# Side-chain swaps in a minibinder against an FeS assembly SUF system protein

The starting design was an 84-residue minibinder that laid three helices against an FeS assembly SUF system protein, possibly one domain of it. Structures were computed rather than measured, as was every judgment of whether a swap strengthened, weakened or preserved binding.

Target sequence: MDPAKVEEAVIEALKTVYDPEIPVNIYELGLIYGVEVSEDGRAEIRMTLTAPACPVAGALVEEVAEKSGRVEGVSTSHVELVWDPPWTPDNMTDAAKLELGML

Starting design: DNIPRRFLARFKRESSAAQRRKIRLVEKNFRHFRRLMRMGQRLARATPDRRSAAYIHYARKAAKFRELVLLYRRLLRLAYAARQ

The binder's first helix lay along the target's C-terminal stretch, from Pro89 to Leu103. Its second ran from the target's Leu100 and Gly101 to the loop carrying Glu21 and Ile22. Its third touched both regions and the target's loop from Thr50 to Pro55. Each round made one swap in the template, the best binder so far.

1. Phe33His changed a second-helix residue that rested against the target's Ile22. The modelled interaction got far weaker, and the swap was dropped. No reliable bound arrangement emerged, but a smaller, more polar ring was probably a poor partner for isoleucine.

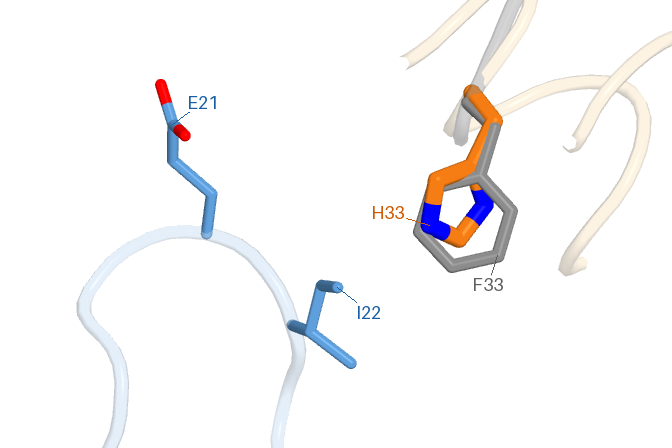
Phe33His beside the target's Glu21 and Ile22, with the old side chain gray, the new one orange and target residues blue. These views use one predicted model apiece and draw its polar contacts as dashes; the discussion ignores those that don't recur across predictions.

2. Leu36Phe came one turn along, where leucine leaned on the target's Glu21. The variant scored far below the template. It could not be placed with confidence, so no contacts explained the loss; perhaps the rigid, wholly nonpolar ring sat badly beside glutamate.

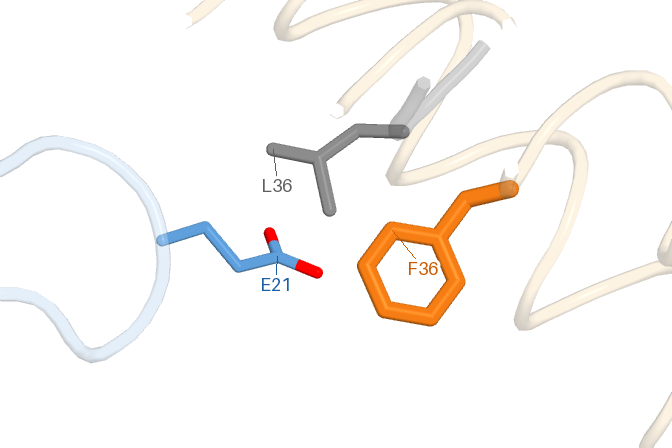
Leu36Phe next to the target's Glu21.

3. Leu25Phe altered a second-helix leucine lying against the target's Leu100 and Gly101. The predicted effect was strongly negative, with no dependable complex to inspect. Packing against glycine means approaching the backbone closely, which may have left little room for a ring.

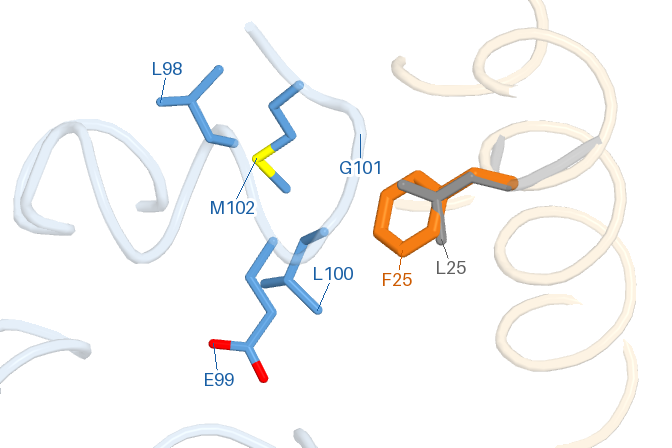
Leu25Phe with the target's Leu98 through Met102.

4. Phe65Tyr added a hydroxyl to a third-helix ring that touched the target's Glu21. This variant was predicted to bind much more weakly, and its position on the target was uncertain. The hydroxyl may have been crowded, or buried without a hydrogen-bond partner.

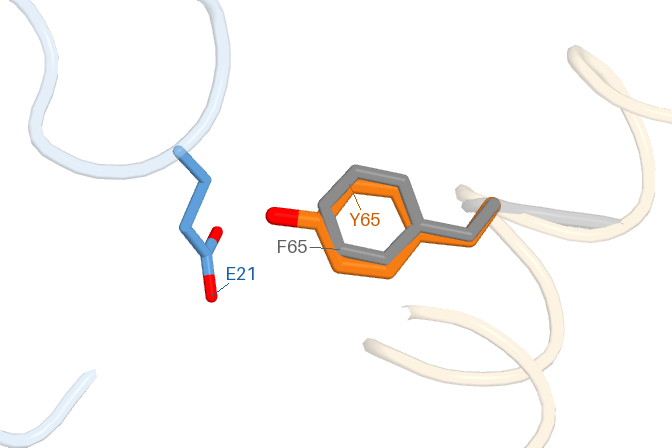
Phe65Tyr near the target's Glu21.

5. Leu25Tyr returned to the leucine beside the target's Leu100 and Gly101. It was far inferior by the score and yielded no trustworthy complex. Two aromatic replacements had now fared alike, suggesting a problem of size or shape.

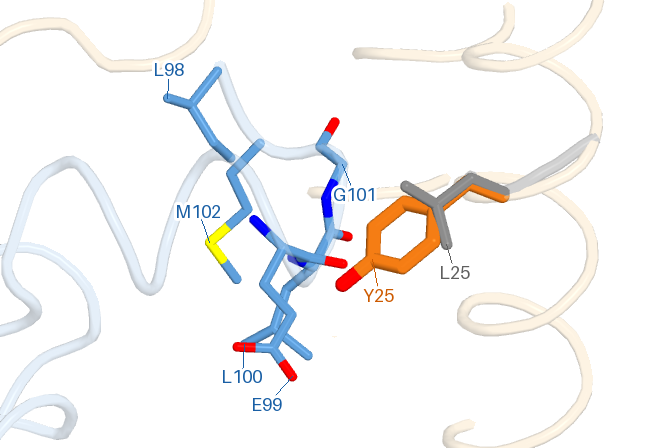
Leu25Tyr alongside the target's Leu98 through Met102.

6. Asp1Ser changed the binder's first residue, which formed a salt bridge with the target's Lys97 but also pressed against the like-charged Asp90. The modelled interaction got stronger, and this variant became the template. Serine gave up the salt bridge and hydrogen-bonded to the target's Asp90. Replacing repulsion with a hydrogen bond apparently outweighed the lost charge pair.

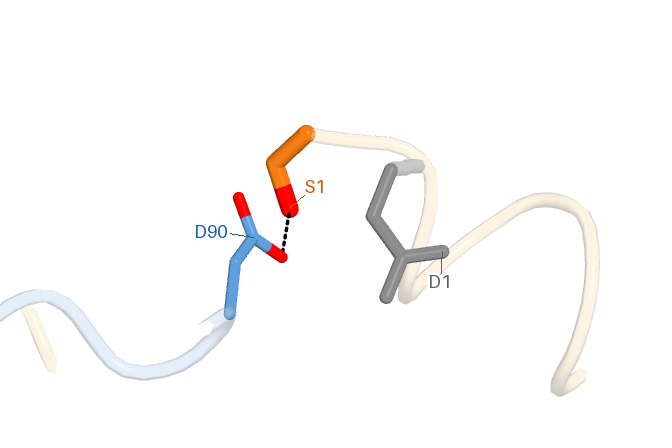
Asp1Ser beside the target's Asp90.

7. Gly40Tyr put a large side chain at a second-helix position with no consistent target contact. It scored above the template and was carried forward along with Ser1. The tyrosine lay against the target's Glu21 and hydrogen-bonded to it, while the binder's Phe7 lost touch with the target's Leu103. The gain plausibly came from reaching a partner that glycine could not, though replacing glycine may also have steadied the helix.

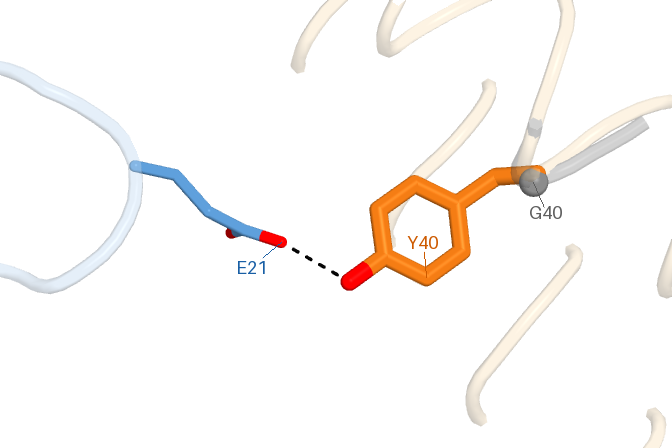
Gly40Tyr with the target's Glu21.

8. Lys64Met replaced a third-helix lysine that, in this template, touched the target's Thr50, Ala51 and Trp87 and hydrogen-bonded to the Trp87 backbone. Predicted binding was about the same, so the template stayed. Methionine contacted the target's Ile22 and Trp87, and among several shifts elsewhere, the binder's Lys61 gained a hydrogen bond to the target's Thr50. The new contacts seemed to offset those lost.

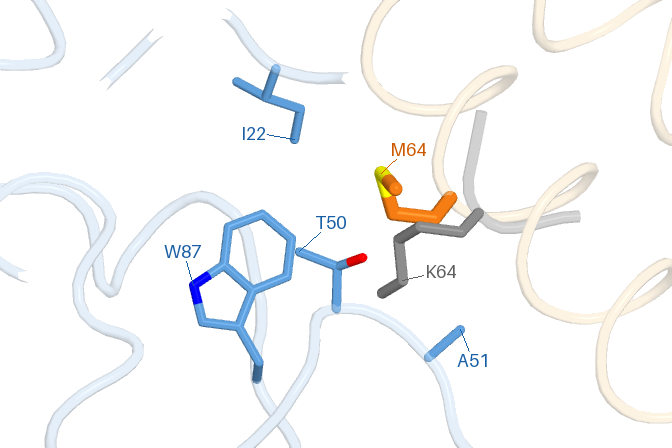
Lys64Met among the target's Ile22, Thr50, Ala51 and Trp87.

9. Asn29Ile changed a second-helix residue that touched the target's Leu100 and hydrogen-bonded to its backbone. The predicted effect was large and negative, leaving no reliable placement. Isoleucine's side chain cannot make that bond, so it probably left a target backbone group without a partner.

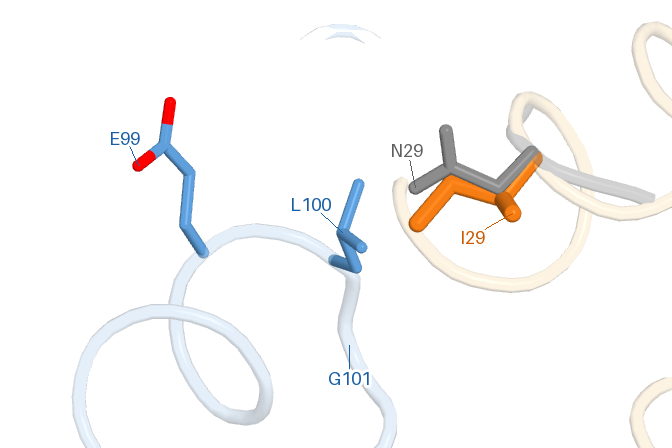
Asn29Ile near the target's Glu99, Leu100 and Gly101.

10. Asn2Glu introduced a negative charge at the start of the first helix, where asparagine only grazed the target's Asp90. The variant scored about level with the template and was not kept. Glutamate also just brushed that aspartate, presumably too lightly for the like charges to matter.

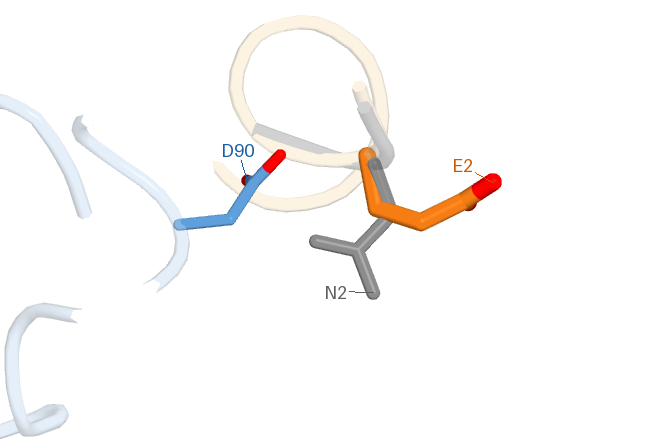
Asn2Glu next to the target's Asp90.

11. Leu36Tyr revisited the leucine resting on the target's Glu21. The predicted effect was roughly neutral, and leucine stayed. Tyrosine kept that contact, and the binder's Phe7 regained the target's Leu103. Ring size alone therefore seemed not to explain the phenylalanine result in round 2. The hydroxyl may have suited the acidic surroundings, but the template had also changed in between.

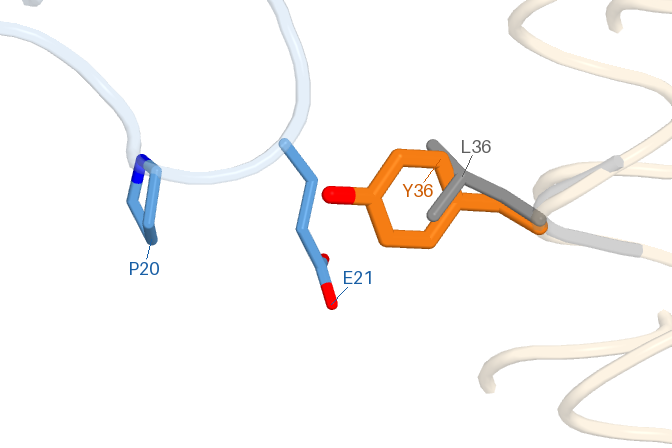
Leu36Tyr with the target's Pro20 and Glu21.

12. Lys22Tyr replaced a second-helix lysine that lay against the target's Gly101 and hydrogen-bonded to the backbone of Leu103. The modelled interaction got much weaker, with no convincing bound structure. A flexible, positive side chain probably suited the end of the target chain better than a stiff, neutral ring.

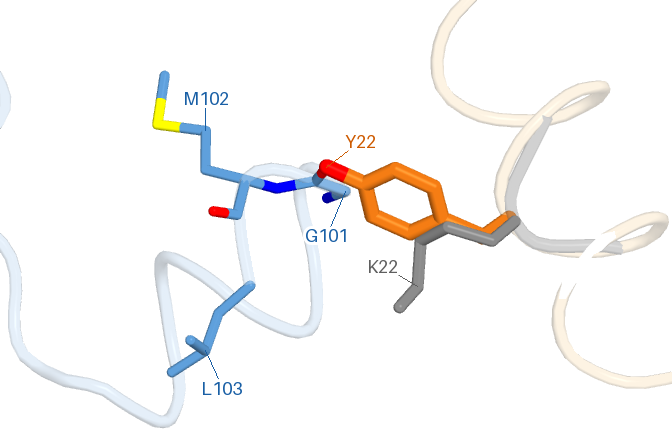
Lys22Tyr beside the target's Gly101, Met102 and Leu103.

13. Leu68Tyr enlarged a third-helix residue in contact with the target's Pro89. It was inferior by the score and was set aside. Tyrosine touched the target's Ile22 instead, and the binder's Ile3 lost the target's Pro89, Asp90 and Lys97. The ring may have nudged the start of the first helix away.

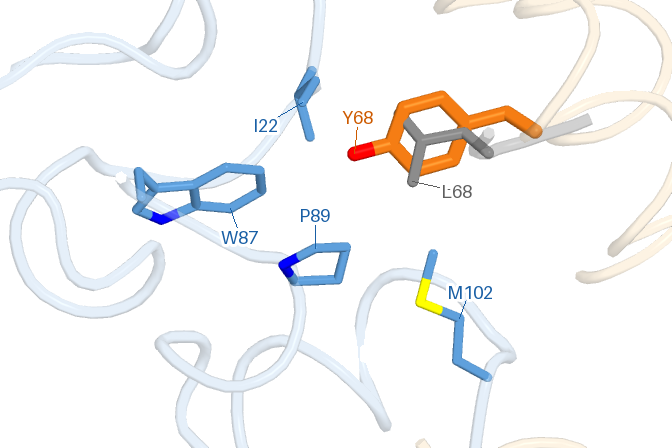
Leu68Tyr among the target's Ile22, Trp87, Pro89 and Met102.

14. Leu25Tyr was tried again at the contact with the target's Leu100 and Gly101, now in the template carrying Ser1 and Tyr40. It scored far below that template and again could not be placed reliably. Changes elsewhere had apparently made no more room here.

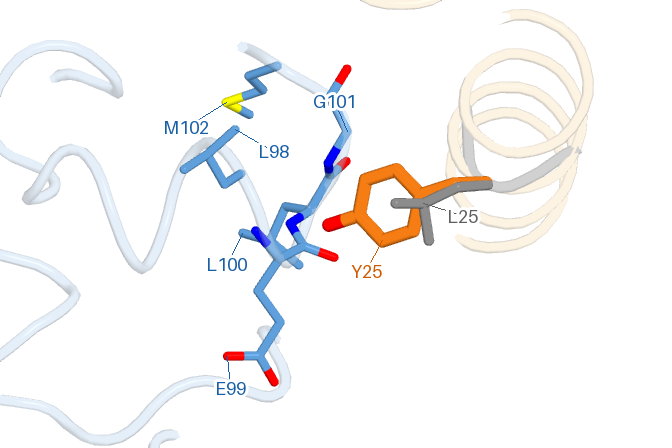
Leu25Tyr near the target's Leu98 through Met102.

15. Lys64Tyr swapped the lysine that met the target's Thr50 and Ala51 and hydrogen-bonded to Trp87. The variant was predicted to bind more weakly. Tyrosine still touched the target's Thr50 and Trp87 but made no hydrogen bond, and the binder's Ile3, Arg60 and Leu71 each lost a contact. Since methionine had given up the same bond at no evident cost, the ring's bulk and stiffness were the likelier cause.

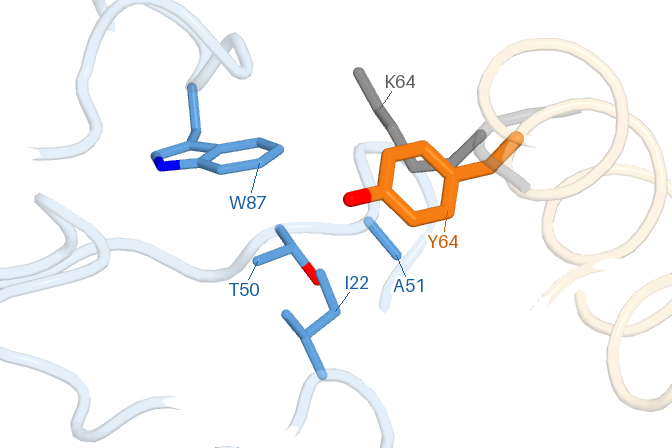
Lys64Tyr with the target's Ile22, Thr50, Ala51 and Trp87.

16. Leu68Lys put a charge where leucine met the target's Pro89. The predicted effect was strongly negative. Lysine left the proline and only skimmed the target's Ile22, while the binder's Ile3 lost the same contacts as in round 13. Both replacements seemed to disturb one packing arrangement, and a charge in these nonpolar surroundings probably added to the cost.

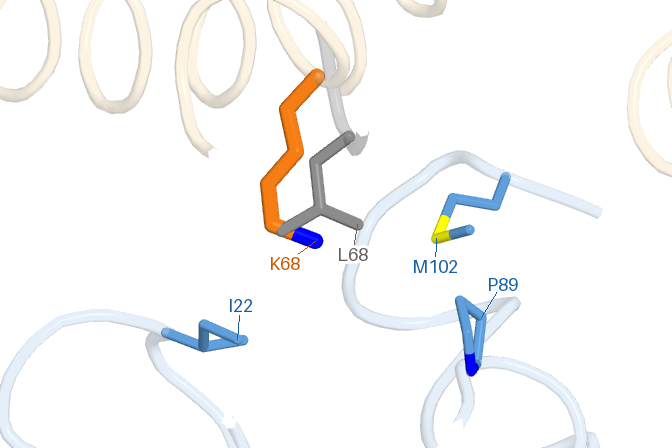
Leu68Lys beside the target's Ile22, Pro89 and Met102.

17. Arg60Met removed the charge from a third-helix residue lying on the target's Pro52. The modelled interaction was essentially unchanged, and the template stood. Methionine kept the proline contact, and the binder's Phe7 regained the target's Leu103. A long side chain, charged or not, appeared to be enough here.

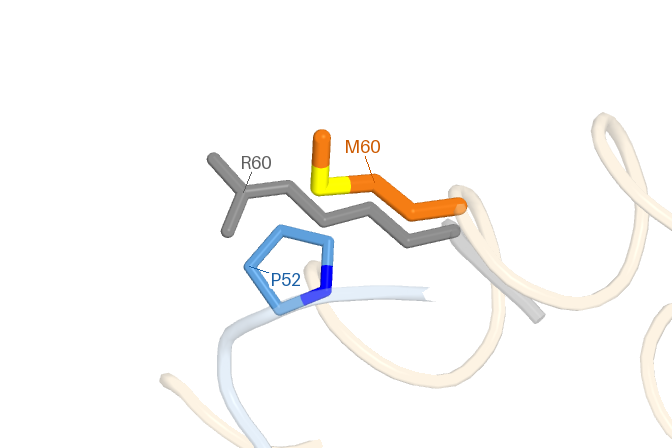
Arg60Met next to the target's Pro52.

The best design overall was Asp1Ser/Gly40Tyr, which was predicted to bind more tightly than the start and had a confidently modelled interface.

Final design: SNIPRRFLARFKRESSAAQRRKIRLVEKNFRHFRRLMRMYQRLARATPDRRSAAYIHYARKAAKFRELVLLYRRLLRLAYAARQ

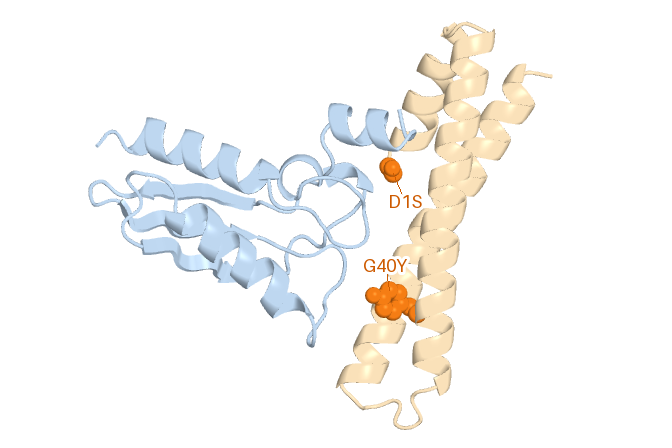
The whole final complex, with the target pale blue, the binder pale orange and the side chains changed by Asp1Ser/Gly40Tyr as orange spheres.

Taken together, the predictions favored neutral hydrogen-bond donors facing two of the target's acids: binder Ser1 for Asp90 and binder Tyr40 for Glu21. They also favored keeping the binder's closely fitted nonpolar residues, with Leu25 on the target's Leu100 and Gly101, Phe33 on its Ile22, Phe65 on its Glu21 and Leu68 on its Pro89. The backbone near the target's C-terminus appeared to call for polar partners, supplied by the binder's Lys22 and Asn29.

There was more latitude at binder position 2, at 60 and 64, where flexible methionine served about as well as the charged originals, and at 36, which accepted tyrosine in the later template. The predictions argued against aromatic rings at binder positions 22, 25, 64 and 68, phenylalanine at 36, more polar side chains at 33, 65 and 68, a nonpolar one at 29, and an acid at position 1 pressed against the target's Asp90.